# A minibinder against a Bacillaceae glycosyltransferase 2-like protein

Target, a glycosyltransferase 2-like domain-containing protein, possibly one domain of it: MVKISLCMIVKNEEEVLRQCLDSVKGICDEIIIVDTGSTDKTKELAGEYTKKVIDFEWIDDFSAARNFAFQQATSPYILWLDADDILQEENQKNSKS

Starting binder, 89 residues: RRRAEIFRILNKNGREFAVADIDIEGDRINILVIANVDSEEEIEEAEEIARLLFIFVIRFFGAEILDHNAYYDESSRELIFRARLERLR

The binder's first strand paired with the target's strand around Ile78 and Trp80. Alongside it, the binder's first helix covered a largely hydrophobic target surface including Val2, Cys20, Val24, Ile27, Leu79 and Ile86. All structures and effects on binding were computed and remain untested by experiment. Each variant was built on the baseline, the best design up to that point.

## The helix and its surroundings

Phe60Trp enlarged a binder ring that lay against target Gln19, Cys20, Ile86, Leu87 and Glu90. According to the prediction, the variant bound no differently from the baseline. The indole kept most of these neighbours, exchanging Glu90 for Gln92, so the site apparently had room for it.

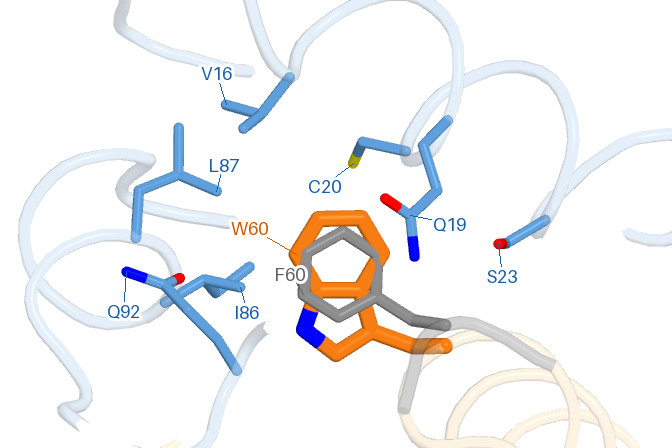
Phe60Trp near target Gln19, Cys20, Ile86 and Leu87, with the old side chain gray, the new one orange and target residues blue. These views use one predicted model apiece and draw its polar contacts as dashes; the text goes by what most predictions agree on, which may be fewer bonds.

Glu48Gln neutralized a binder side chain that touched target Val2 and hydrogen-bonded to its backbone. The variant was predicted to be as good a binder as the baseline. Glutamine preserved both interactions, suggesting that the charge was dispensable.

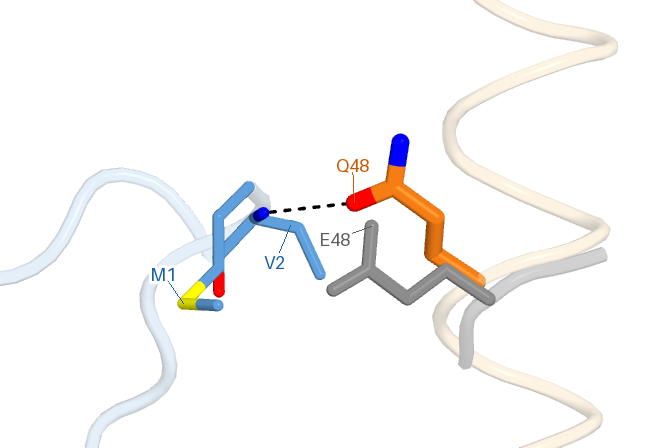
Glu48Gln beside target Met1 and Val2.

Glu5Arg came with Ser75Asp. Binder Glu5 had touched target Asp85 and Ile86, hydrogen-bonding to the latter's backbone near the like-charged Glu89; binder Ser75 had no lasting contact. The modelled variant engaged the target as strongly as the baseline did. Arginine only grazed target Asp85, forming no salt bridge, and the new aspartate stayed clear.

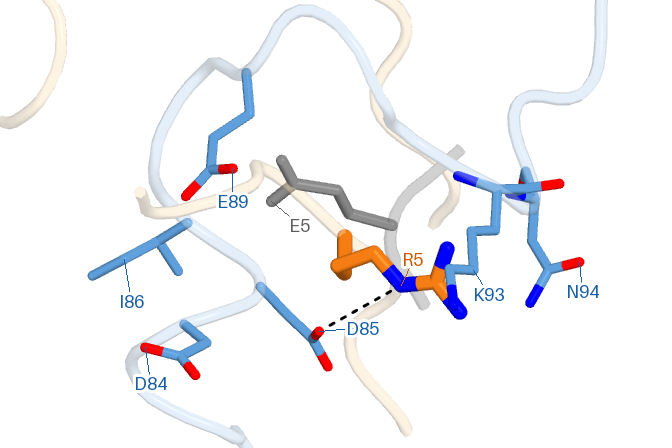
Glu5Arg near target Asp85, Ile86 and Glu89.

Phe56Asn and Arg87Met removed a binder ring resting on target Cys20, Ser23, Val24 and Ile86, and a salt bridge to target Glu90. The probable effect was impaired binding. The binder shifted, with Asn56 hydrogen-bonding to the target's Ile27 backbone and Met87 out of contact. Losing hydrophobic cover was a plausible cause, though the salt bridge went too.

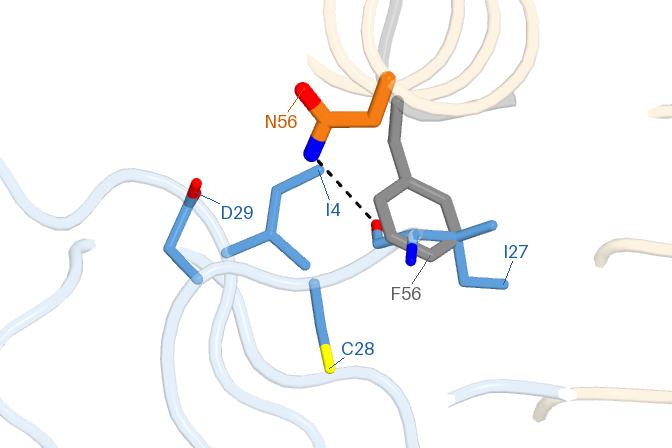
Phe56Asn near target Ile4, Ile27 and Cys28, with the old binder laid onto the new pose.

Glu45Ala was paired with Leu52Ile. Binder Glu45 had touched target Val2 and hydrogen-bonded to Tyr77, while binder Leu52 lay on target Ile27. The computed call was unchanged binding. Alanine still touched target Tyr77, and isoleucine added target Ile4 and Cys28. Binder Glu41 took over the hydrogen bond, perhaps compensating.

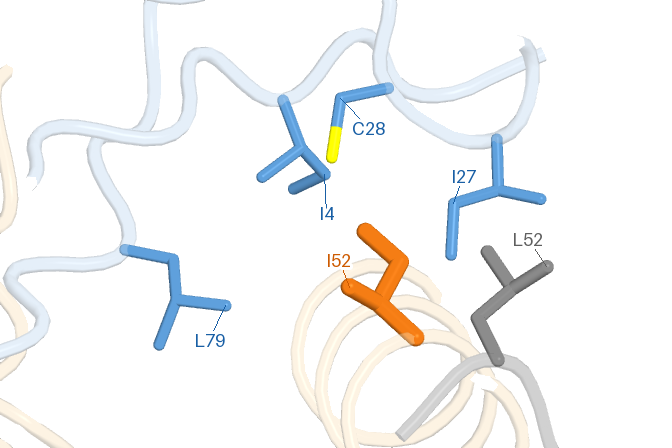
Leu52Ile among target Ile4, Ile27, Cys28 and Leu79.

## Along the paired strands

Leu10Tyr changed a binder residue whose only contact was backbone pairing with target Ile78. The variant behaved as an improved binder in the prediction and became the baseline. Tyrosine kept the pairing and reached target Phe70 and Trp80. Adding side-chain contact with this aromatic patch probably outweighed the contacts lost at binder Glu5 and Phe7.

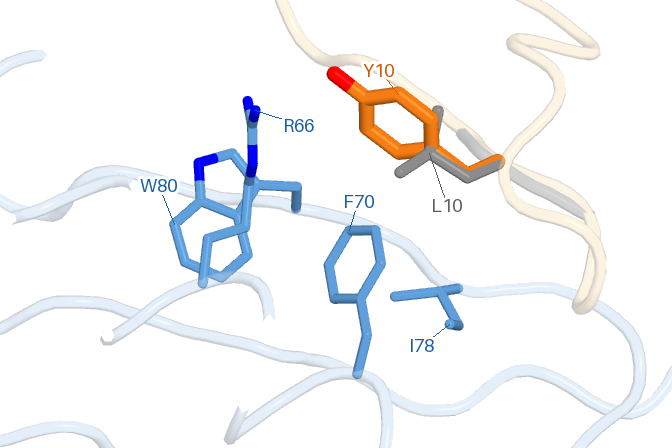
Leu10Tyr beside target Phe70, Ile78 and Trp80.

Glu5Lys reversed a binder charge that now sat against target Asp85. According to the prediction, this variant bound worse than the baseline. Lysine hardly reached the aspartate, and binder Arg3 lost its hydrogen bond to that residue's backbone. The contacts did not clearly explain why lysine cost something when arginine, in an earlier background, had not.

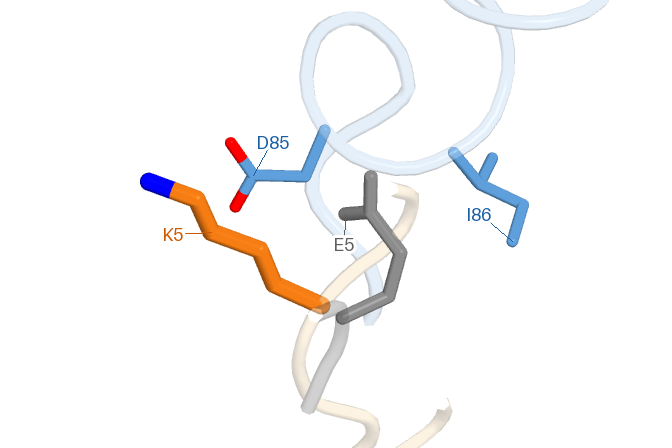
Glu5Lys beside target Asp85 and Ile86.

Phe17Val shrank a residue on the binder's second strand that touched target Tyr77. Predicted binding was as good as the baseline's. Valine still reached the tyrosine, so a ring seemed unnecessary here.

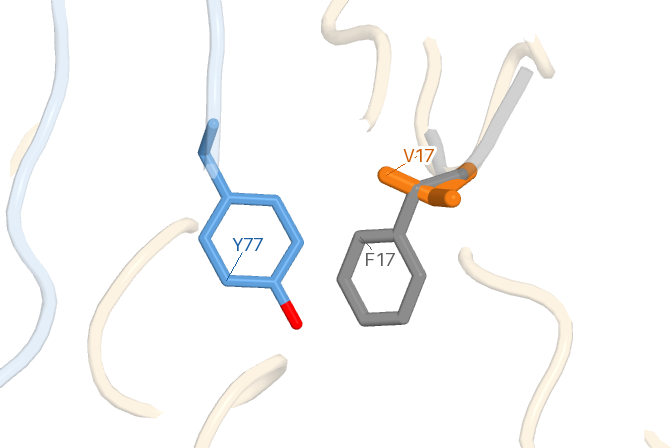
Phe17Val beside target Tyr77.

Ile24Thr altered a binder residue that only brushed target Glu89. In the model, the variant engaged the target as strongly as the baseline did. Threonine made no lasting contact, consistent with a peripheral position.

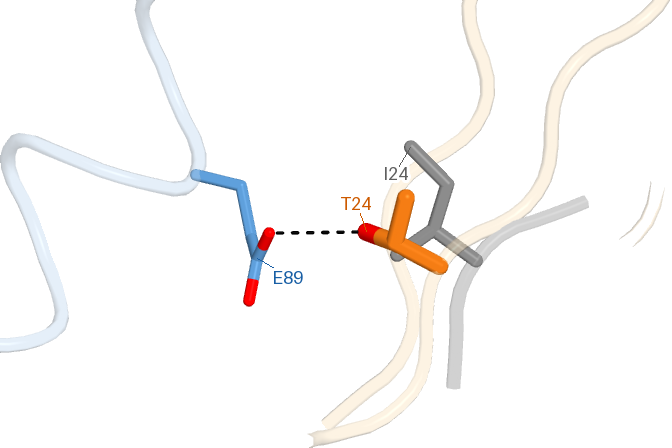
Ile24Thr near target Glu89.

Glu5Met and Ile55Gln replaced binder residues lying against target Asp85 and Ile27, respectively. The result for binding was a probable wash. Methionine touched target Asp85 and Ile86 without charge repulsion, while glutamine left the target and binder Arg87 lost its salt bridge. Gains and losses may have cancelled.

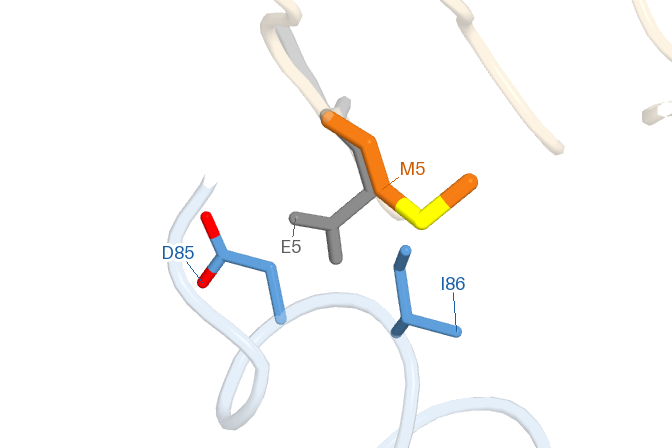
Glu5Met beside target Asp85 and Ile86.

Arg1Tyr accompanied Tyr10Gln. Binder Arg1 had grazed target Gln92, and binder Tyr10 had covered target Phe70 and Trp80. Predicted binding came out flat. Tyr1 found no stable partner, while Gln10 kept the strand pairing, gave up target Phe70 and both touched and hydrogen-bonded to Trp80. Reaching that tryptophan may therefore have mattered more than being aromatic.

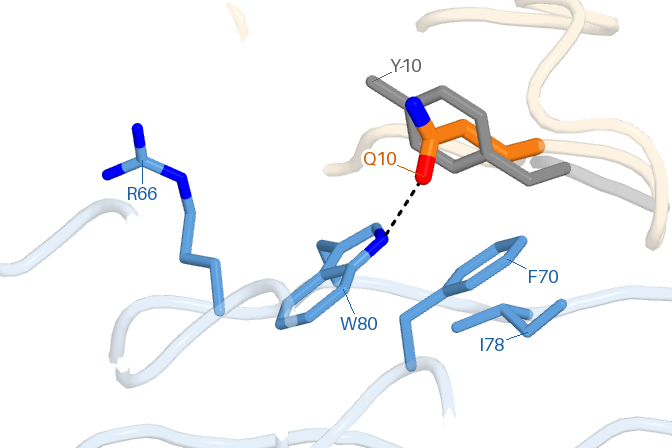
Tyr10Gln beside target Phe70, Ile78 and Trp80.

## The helix face and flanking contacts

Leu52Met and Arg59Phe changed the binder's leucine on target Ile27 and an arginine that hydrogen-bonded to the target backbone at Ser23 and Lys25. The modelled variant behaved as a compromised binder. It sat differently, with Met52 skimming target Val2, Ile4 and Ile27, and Phe59 disengaged. Phenylalanine cannot donate those hydrogen bonds, a likely explanation, although neither replacement was tried alone.

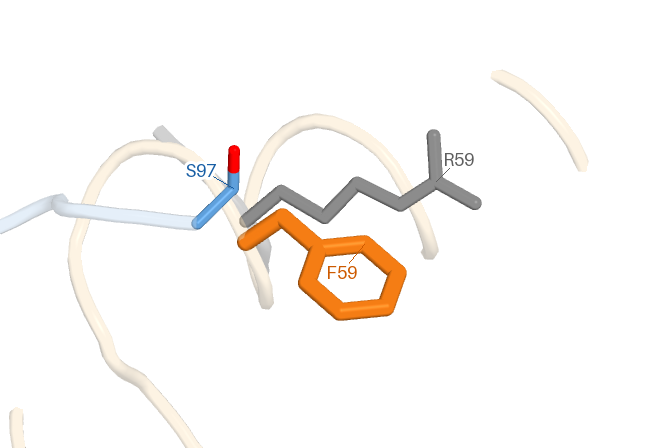
Arg59Phe with target Ser97, the old binder laid onto the new pose.

Lys12Val was combined with Phe61Lys. Binder Lys12 had rested on target Pro76, paired with it backbone to backbone, while binder Phe61 just reached target Glu90. According to the prediction, the variant bound far worse than the baseline. No reliable placement emerged, leaving no contacts to interpret. Valine may have strained the binder's loop, or lysine disturbed its helix packing.

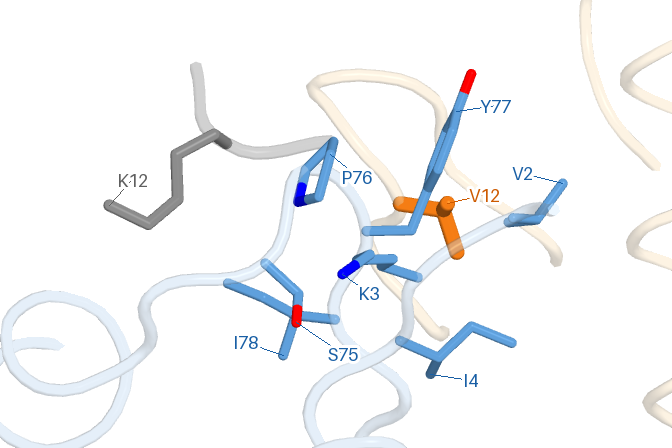
Lys12Val near target Ser75, Pro76 and Tyr77, with the variant laid onto the earlier design's pose.

Phe56Tyr added a hydroxyl to the binder ring on target Cys20, Ser23, Val24 and Ile86. The variant was predicted to be a worse binder than the baseline. Tyrosine traded target Cys20 and Ile86 for Ile27, and binder Leu52, Leu53 and Ile55 lost their contacts. This hydrophobic spot seemed to accommodate a polar tip poorly.

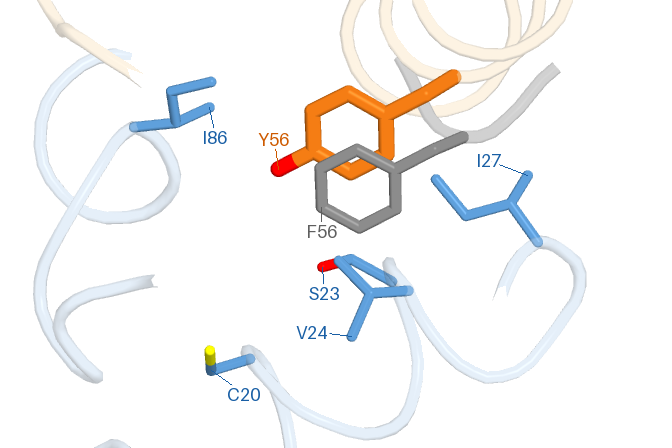
Phe56Tyr among target Cys20, Ser23, Val24, Ile27 and Ile86.

Arg3Glu was then combined with Phe56Tyr, which altered that same ring. Binder Arg3 had hydrogen-bonded to the target backbone at Asp85 and Gln88 and formed a salt bridge with Glu89. The modelled variant engaged the target less strongly than the baseline did. Glutamate made no lasting contact, and tyrosine again moved toward target Ile27. Since tyrosine alone had been unfavorable, the cost of the charge reversal remained uncertain.

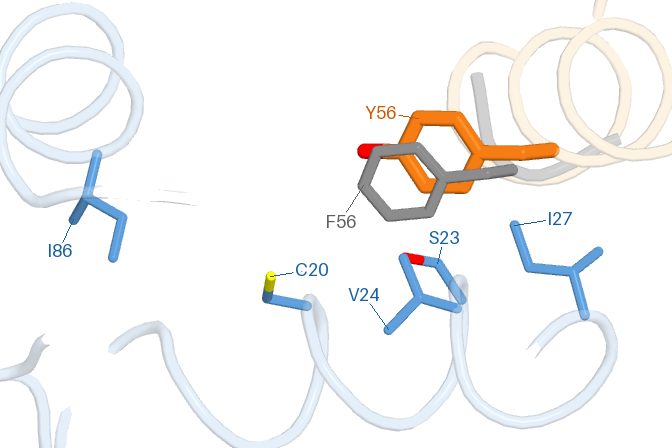
Phe56Tyr, in the variant carrying Arg3Glu, among target Cys20, Val24, Ile27 and Ile86.

## The edges of the hydrophobic patch

Ile9Val and Leu52Lys changed a binder strand residue on target Tyr77 and Leu79 and the helix residue on target Ile27. The prediction was a probable improvement, and both entered the baseline. Valine kept its neighbours, while lysine retained target Ile27 and hydrogen-bonded to the Val2 backbone. A long aliphatic stem with a polar tip plausibly suited this edge, but the replacements were never separated.

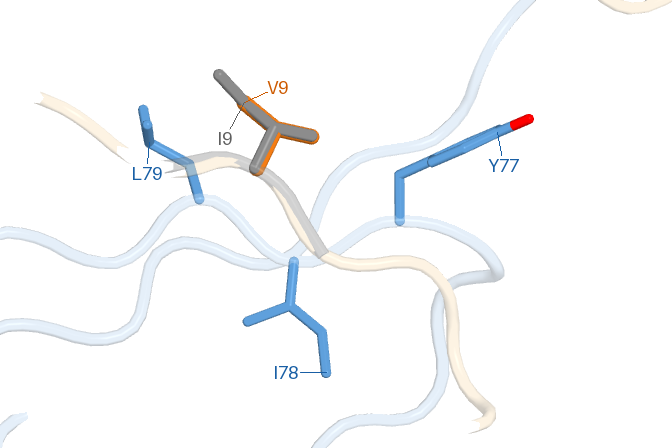
Ile9Val against target Tyr77, Ile78 and Leu79.

Glu48Asp came with Phe60Tyr. Binder Glu48 had touched target Met1 and Val2, hydrogen-bonding to the latter's backbone, and binder Phe60 lay against target Gln19, Cys20, Ile86 and Leu87. The computed call was level binding. Both new residues preserved these contacts, which probably explained the tolerance.

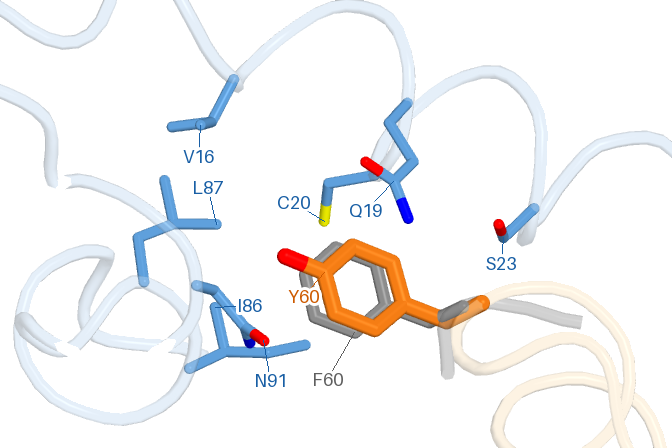
Phe60Tyr near target Gln19, Cys20, Ile86 and Leu87.

Phe61Tyr modified a binder ring that only skirted target Ile86 and Glu90. In the prediction, the variant behaved as the baseline's equal. Tyrosine had no persistent target contact, suggesting that this ring contributed little directly.

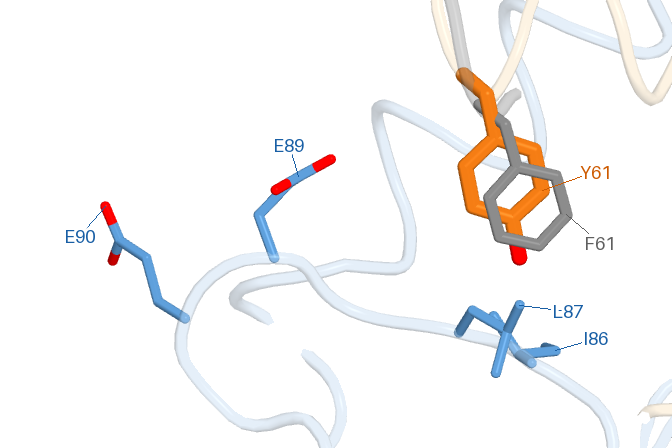
Phe61Tyr near target Ile86, Leu87, Glu89 and Glu90.

## What the target wants from a binder

The best design carried Ile9Val, Leu10Tyr and Leu52Lys. It was predicted to bind better than the starting binder, with a confidently modelled interface.

Final binder: RRRAEIFRVYNKNGREFAVADIDIEGDRINILVIANVDSEEEIEEAEEIARKLFIFVIRFFGAEILDHNAYYDESSRELIFRARLERLR

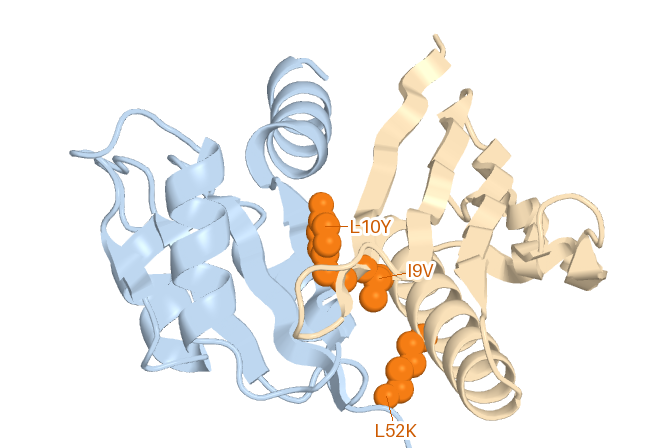
The final complex, with the target pale blue, the binder pale orange and side chains that differ from the start as orange spheres.

The predictions favor a binder strand paired with the target's Pro76 to Trp80 segment, with hydrophobic side chains at binder positions 7 and 9. Position 10 should reach target Trp80, as tyrosine and glutamine did. On the binder helix, they favor phenylalanine at 56 over target Cys20 and Val24, and an aromatic ring at 60, where phenylalanine, tryptophan and tyrosine all served. At the edges, they support hydrogen bonds to exposed target backbone from binder Arg3, Glu48, Lys52 and Arg59, although the evidence for the arginines and lysine came from paired replacements.

Binder positions 17, 24 and 48 accepted the changes tried. The predictions argue against polar groups at binder position 56, lysine at 5, Leu52Met with Arg59Phe and, most strongly, Lys12Val with Phe61Lys.